Engineer: The target is dihydrofolate reductase from Erysipelothrix: MIKIIVAMNNHRTIGLNGSMPWHNKEDLQHFRKSTLNQKVVMGRKTFEGLPKKLDNREIYVVTRNASIENAIPDLRAFLMQHKESSEDIFIAGGGEIYAQSLPFAHELIISYIPNDVIGDTFFPDFSDLEFKIKNQVEYSTFKQVTYERI

The starting minibinder is: QKVFSFKGFAGMSFMYYAMMLIDAAESGELEELMERLAPELLKMEDEELESFLDDLPDDVQEAIEEFIREQQ

Computed backbone of the complex, before any changes:
């Protein structure tokens, strides 16, 4: 299954100048637990910003640089190939990756952070897409909602 | 603030850096990762560092604070 995992604020902001304009301890642990031992897709800029490879995850990087382990030179082709797969694939952004992945996603795992900063990168509006709430969890500092495609 | 290859905690990478430190603590590799991140940790303003560390488990926070003290 293709699963988008994202944290966004009250304005669907996911980034400002290459960073998240908040931090949240409970969401950090939610993301860490959700992606542990999973296949995780991320953008090249995010990957190159890391001091080392994320342990205990199989990382795939959207890039045409074939020297990068698990490079995805064509994200659409990768998503088409995996859309009928029983294996879980977590899409961890950034914004362009989310936008391209949204049409293929079976689930949206969204953290709603109670923050009003207007950023420069946003999660796409999915209100016109056929999703229903599968599950939701109230944390003390944020709300997590899982949507599934109808 | 710009995200640089292995050198910035400003950026989209904040959450990933925090995850890496927690994972490294659990695998016994925290000292190695802190040595790799030392240039960035030592450059942070006190308020910025305190905010970053506040999201980490107490034992990880204490280890990083001790490491920083040892660099002075």
């Amino acid at each position: 299954m293709i699963k988008i995992i994202v944290a966004m604020n009250n304005h669907r902001t996911i980034g400002l100048n290459g960073s998240m304009p908040w931090h949240n301890k409970e969401d950090l642990q939610h993301f860490r637990k959700s992606t542990l031992n999973q296949k995780v897709v991320m953008g090249r800029k995010t990957f190159e910003g890391l001091p080392k490879k994320l342990d205990n995850r199989e990382i795939y990087v959207v890039t045409r640089n074939a020297s990068i382990e698990n490079a995805i030179p064509d994200l659409r082709a990768f998503l088409m190939q995996h859309k009928e797969s029983s294996e879980d694939i977590f899409i961890a952004g950034g914004g362009e990756i989310y936008a391209q992945s949204l049409p293929f996603a079976h689930e949206l795992i969204i953290s709603y952070i109670p923050n009003d900063v207007i950023g420069d990168t946003f999660f796409p509006d999915f209100s016109d897409l056929e999703f229903k709430i599968k599950n939701q969890v109230e944390y003390s500092t944020f709300k997590q909602v899982t949507y599934e495609r109808i | 603030q710009k995200v640089f290859s292995f050198k910035g905690f400003a950026g989209m990478s904040f959450m990933y850096y925090a995850m890496m430190l927690i994972d490294a603590a659990e695998s016994g590799e925290l000292e190695e990762l802190m040595e790799r991140l030392a240039p960035e940790l030592l450059k942070m303003e006190d308020e910025e560092l305190e905010s970053f560390l506040d999201d980490l488990p107490d034992d990880v926070q204490e280890a990083i604070e001790e490491f920083i003290r040892e660099q002075q």

Analyst: Every structure and outcome here is computed, with binding judged from models of the complex rather than measured.

Engineer: What does L37M+D55L do?

Analyst: Predicted binding is stronger. The starting design has no reliable placement, but now M37 in binder helix 2 rests on target P51, and L55 in helix 3 on target H23. Trading a charge for leucine may help that surface settle, though neither swap is tested alone. The pair becomes the baseline.

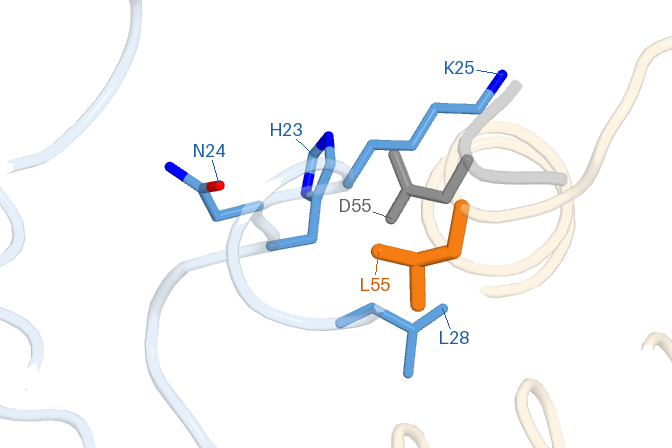
D55L near target H23, N24, K25 and L28, with the old side chain gray, the new one orange and target residues blue. In every panel, a dashed line is a polar contact in that particular model; the text goes by what most predictions agree on, which may be fewer bonds.

Engineer: And M19I, in helix 1?

Analyst: It ranks higher and is kept. Isoleucine retains methionine's contacts with target L28, F31 and R32, and exchanges R57 for L54. The shorter, branched chain probably suits this largely hydrophobic patch. Elsewhere, binder F6 meets target H23, binder L55 reaches target L28, and binder G11 forms a backbone hydrogen bond with target G18.

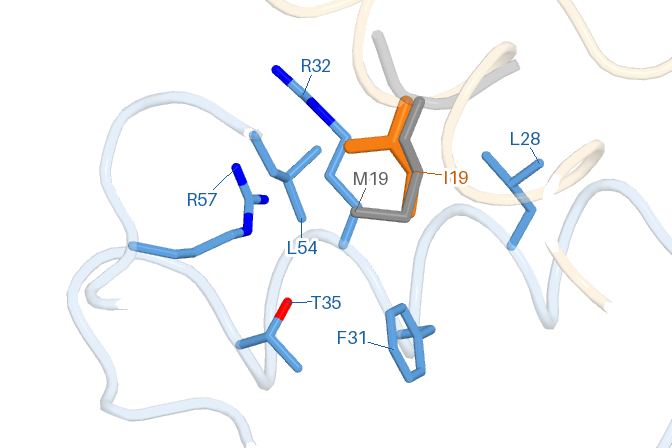
M19I among target L28, F31, R32, T35, L54 and R57.

Engineer: What about S13Q, in the same helix?

Analyst: It scores far above the baseline and carries forward. Serine only grazes target T46 and L50. Glutamine hydrogen-bonds to the backbone of target K45 and T46 while lying against T46, G49 and L50, so its reach and polar tip likely both matter. Binder residues 2 to 4 also gain contacts, although binder Y17 stops packing against target G49.

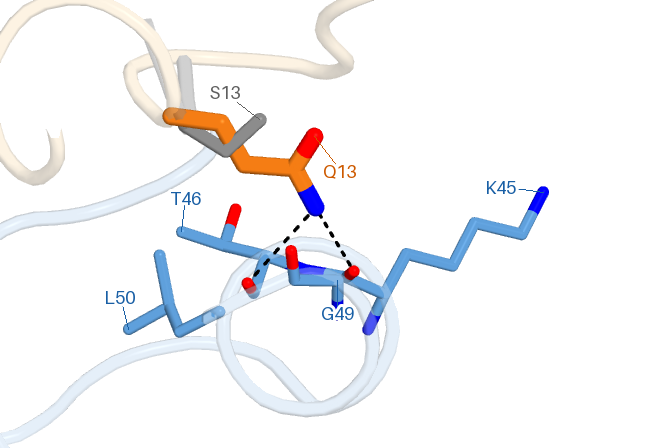
S13Q beside target K45, T46, G49 and L50.

Engineer: How does M12L+Y16F fare?

Analyst: It is a poorer predicted binder, so the baseline stays. In the binder's loop, M12 touches target M20 and F31, whereas leucine touches A92 instead. F16 in helix 1 keeps tyrosine's contacts with target F31, M42, T46, L50 and L54. That points toward position 12, but a cost from the missing hydroxyl can't be excluded.

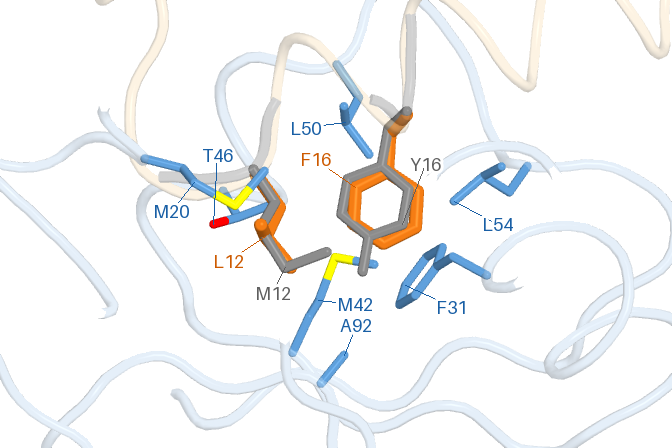
M12L+Y16F with target M20, F31, M42, T46, L50, L54 and A92.

Engineer: What happens with K2H+D23E?

Analyst: This variant ranks higher and becomes the baseline. Near the binder's N-terminus, histidine keeps lysine's packing and backbone hydrogen bond with target H23. In helix 1, glutamate preserves aspartate's salt bridges to target R32 and R57, adding packing against R32 and a hydrogen bond to N56. Its extra length plausibly helps, but the two swaps can't be separated.

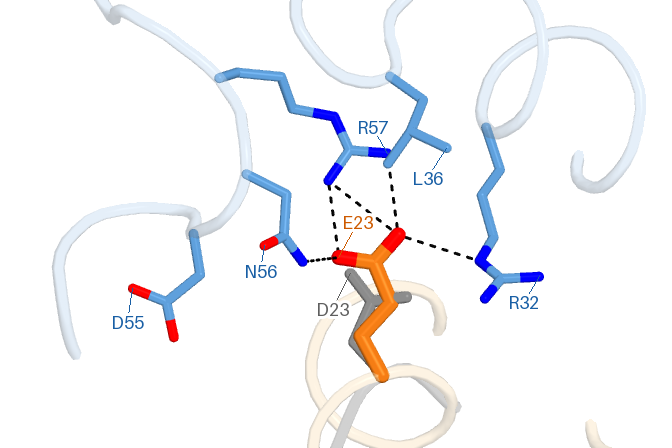
D23E facing target R32, L36, D55, N56 and R57.

Engineer: And S51E, in helix 3?

Analyst: It ranks about level, and isn't adopted. Serine hardly reaches target H23, while glutamate packs and hydrogen-bonds there. However, binder H2 and G11 lose backbone bonds to target H23 and M20, and binder V3 leaves target N115. The gains and losses may cancel.

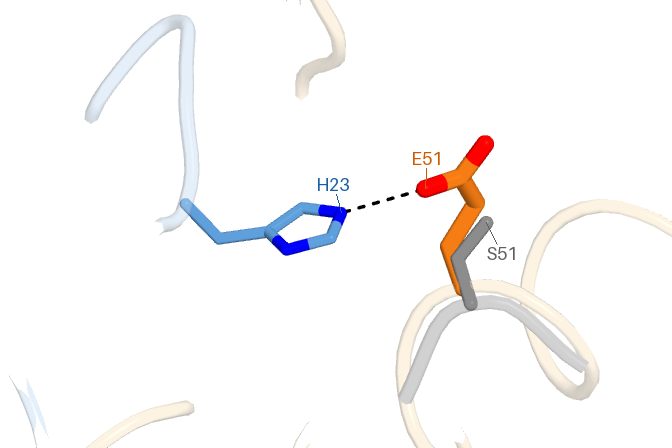
S51E next to target H23.

Engineer: What comes of A10S+Q13M?

Analyst: Predicted binding is much weaker, and both are dropped. Loop position 10 only brushes target G18 and T46 with either residue. Methionine at 13 touches just target G49, lacking the amide that bonds to the K45 and T46 backbone. Binder H2 also leaves target H23. Given the S13Q result, losing glutamine is the likelier cause.

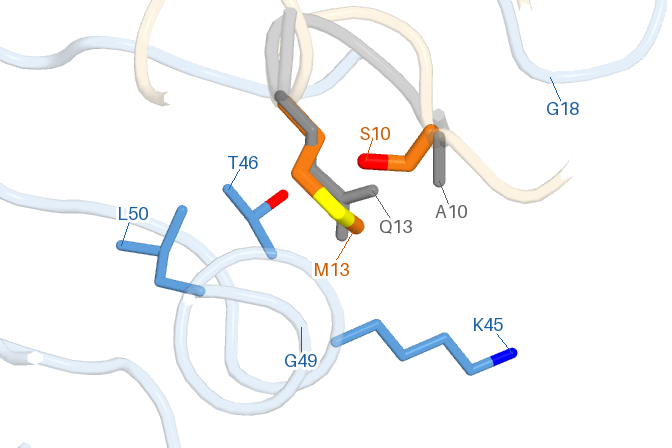
A10S+Q13M near target G18, K45, T46, G49 and L50.

Engineer: How about F9L+E23Q?

Analyst: It scores far below the baseline, and the model no longer places the binder reliably. In the baseline, loop residue F9 makes a backbone hydrogen bond to target S19, and E23 pairs with target R32 and R57. Neutral glutamine can't form those salt bridges, which could explain the drop, though F9L may contribute.

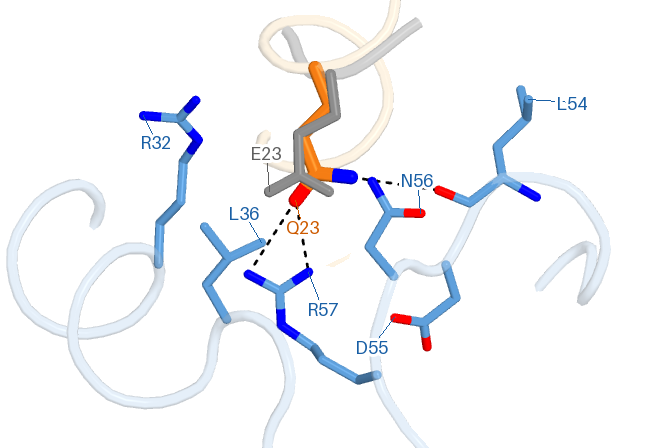
E23Q with target R32, L36, L54, D55, N56 and R57.

Engineer: What does S5W+R36V give?

Analyst: A lower rank. Loop residue S5 skims target L16, S19, M20 and P21, while tryptophan packs against N17 and hydrogen-bonds to S19. In helix 2, valine sits on target P51, which arginine scarcely touches. Binder L55 loses target L28, but the contacts don't clearly explain the decline.

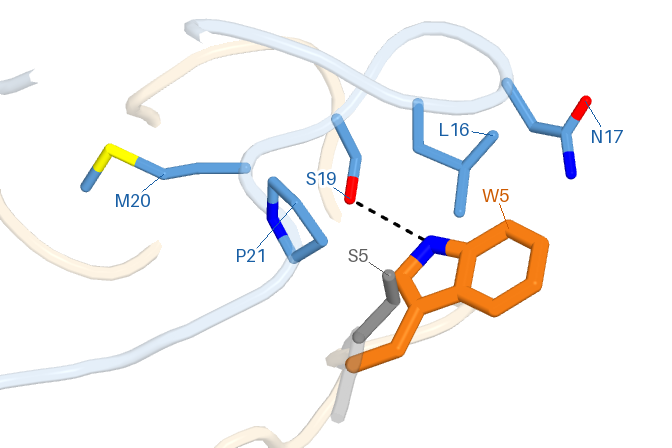
S5W beside target L16, N17, S19, M20 and P21.

Engineer: And F4N, in the binder's N-terminal loop?

Analyst: Predicted binding weakens. Phenylalanine lies against target H23 while its backbone hydrogen-bonds to target P21 and W22. Asparagine keeps only the P21 bond. The ring probably both supplies packing and holds the backbone in register.

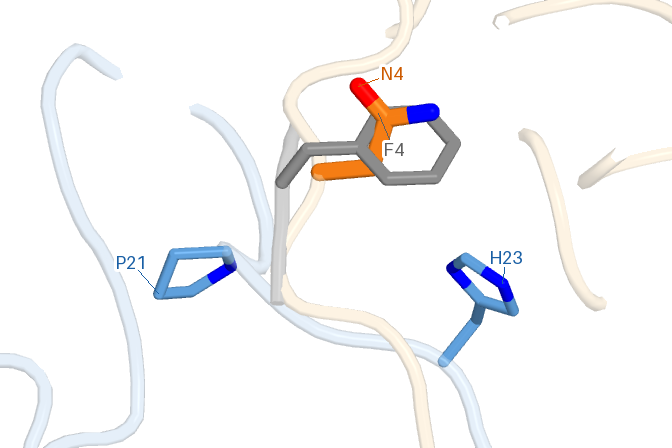
F4N near target P21 and H23.

Engineer: What about E26H+E29R?

Analyst: That is a far poorer predicted binder. E26 in helix 1 loses its salt bridge to target R32, and binder E23 its bond to target N56. Replacing E29 in helix 2 removes a like charge near target D55, yet neither new residue makes a lasting contact. The lost bridge may outweigh any relief from repulsion.

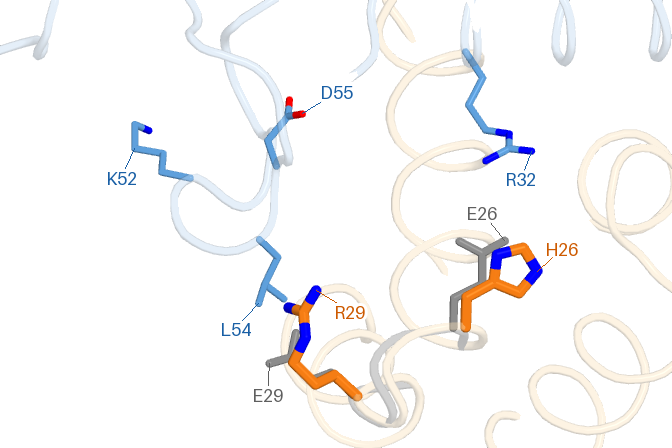
E26H+E29R with target R32, K52, L54 and D55.

Engineer: How does S5D+S51Y compare?

Analyst: It ranks far lower. Aspartate at 5 merely grazes target N17. Tyrosine at 51 gains packing and a backbone hydrogen bond with target H23, but binder H2 loses both of its own contacts there, and binder V3 leaves target N115. The ring may displace the N-terminus, though S5D could also be responsible.

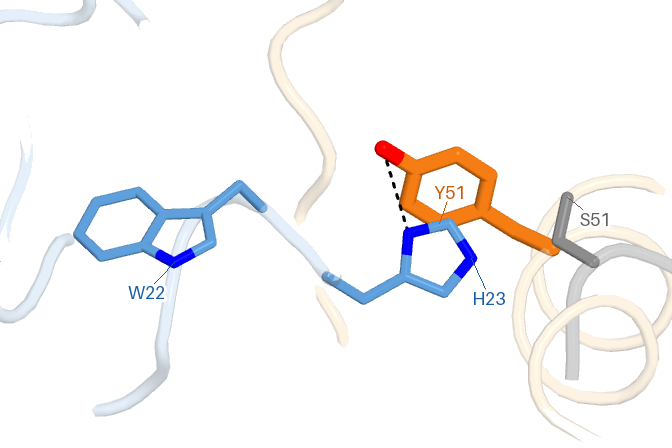
S51Y beside target W22 and H23.

Engineer: And F14M+S51W?

Analyst: Predicted binding falls sharply. F14 in helix 1 rests on target M20 and H23, where methionine finds no stable contact. Tryptophan at 51 engages target W22 and H23, while binder H2 and V3 lose contacts as they do with tyrosine. Both a missing ring at 14 and crowding at 51 are plausible causes.

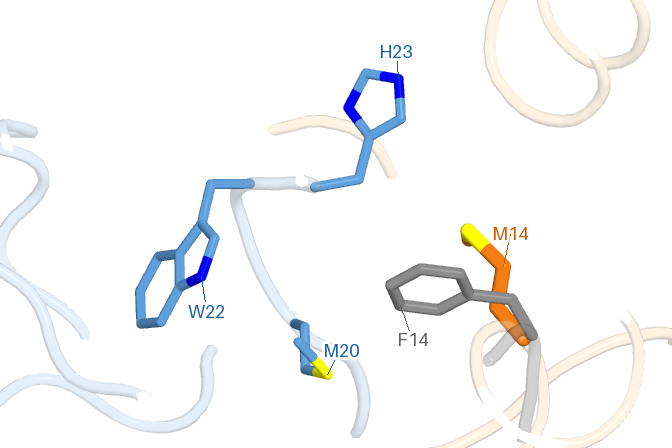
F14M+S51W with target M20, W22 and H23.

Engineer: What does F6M do in the loop?

Analyst: It scores below the baseline. Phenylalanine packs against target H23, whereas methionine only brushes target S19. Binder H2 and F9 also lose their backbone bonds to the target, suggesting that the phenyl ring steadies the surrounding loop.

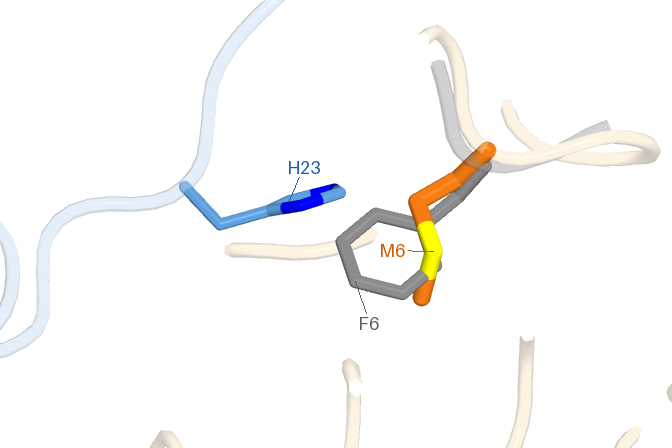
F6M near target H23.

Engineer: What about E26R?

Analyst: Predicted binding is much weaker. The salt bridge with target R32 gives way to a glancing contact between two positive side chains. Binder G11, Y16 and M20 each lose a contact too. With the earlier histidine variant, this suggests that position 26 needs its negative charge.

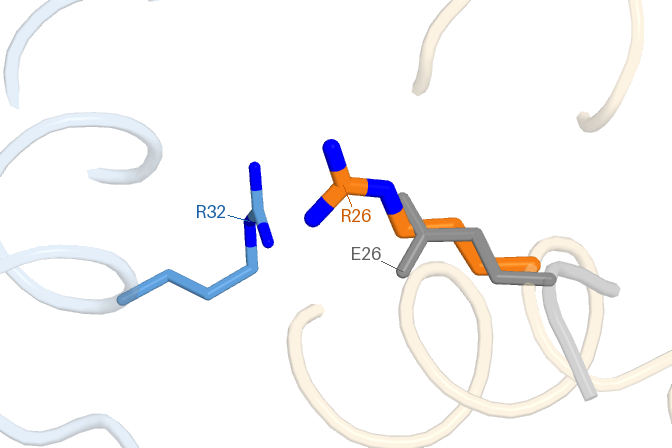
E26R facing target R32.

Engineer: And A18R, in helix 1?

Analyst: It lands far below the baseline. Arginine packs against target L28, which alanine hardly reaches, but binder H2 and V3 lose their hold on target H23 and N115. A long, charged chain beside that leucine may shift the binder enough to loosen its N-terminus.

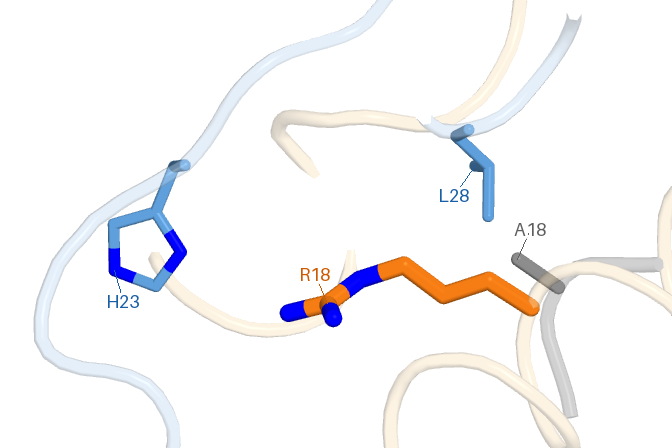
A18R beside target H23 and L28.

Engineer: How does F6H+M20W turn out?

Analyst: The variant ranks much lower. Histidine at 6 doesn't maintain phenylalanine's contact with target H23. In helix 1, binder M20 spans target L50, P51, K52 and L54, while tryptophan keeps only P51 and L54, perhaps because a rigid ring follows that surface less well. Binder V3 also loses target N115 and V117. Either swap could be costly.

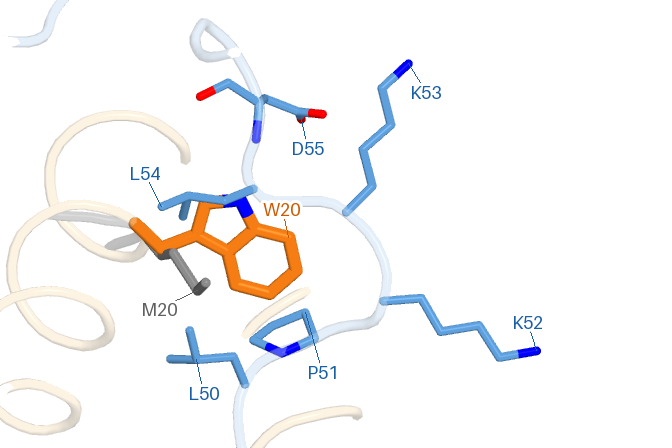
M20W along target L50, P51, K52, K53, L54 and D55.

Engineer: And M15F+M37W?

Analyst: It is a much poorer predicted binder. Position 15 in helix 1 still meets target M20, L28 and F31, and position 37 still meets target P51. Binder D58 even gains a salt bridge to target K25, but binder H2 and V3 lose contacts. The bulkier rings may shift the fit, though the contacts don't reveal which swap matters.

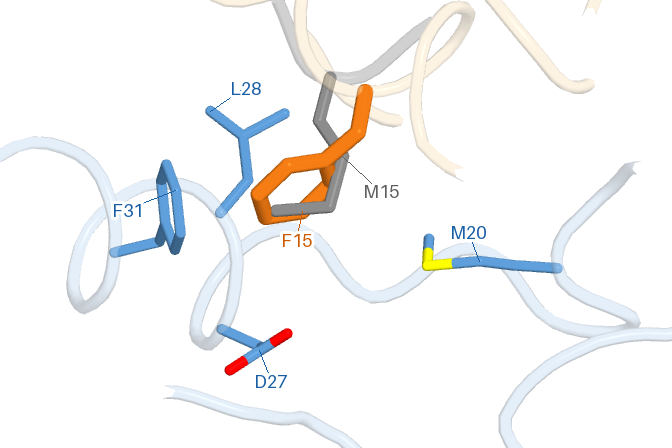
M15F among target M20, D27, L28 and F31.

Engineer: Which design is best overall?

Analyst: The baseline carrying K2H+S13Q+M19I+D23E+L37M+D55L. It ranks far above the start and has a confidently predicted interface.

Its sequence is: QHVFSFKGFAGMQFMYYAIMLIEAAESGELEELMERMAPELLKMEDEELESFLDLLPDDVQEAIEEFIREQQ

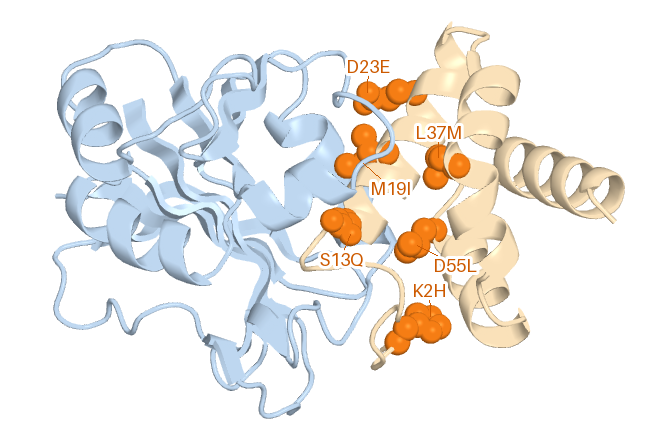
The whole final complex, with the target pale blue, the binder pale orange and side chains that differ from the start as orange spheres.

Engineer: What does this target want from a binder?

Analyst: The predictions favor a hydrophobic face, made of binder M12, M15, Y16, I19 and M20, against target M20, L28, F31, L50 and L54. Around it, they favor glutamine at 13 to reach the backbone of target K45 and T46, and acidic residues at 23 and 26 for target R32, with 23 also pairing with R57.

They also favor phenylalanine at 4 and 6, and probably 14, against target H23, with the binder's loop bonding to the backbone of target residues 18 to 23. Binder M37 and L55 add nonpolar contacts at the edges.

They disfavor removing those acids or phenyl rings, and placing arginine at 18. Large rings at 15, 20, 37 and 51 look risky too, though each appears only in paired swaps. A new contact often brings no predicted benefit when existing ones are lost with it.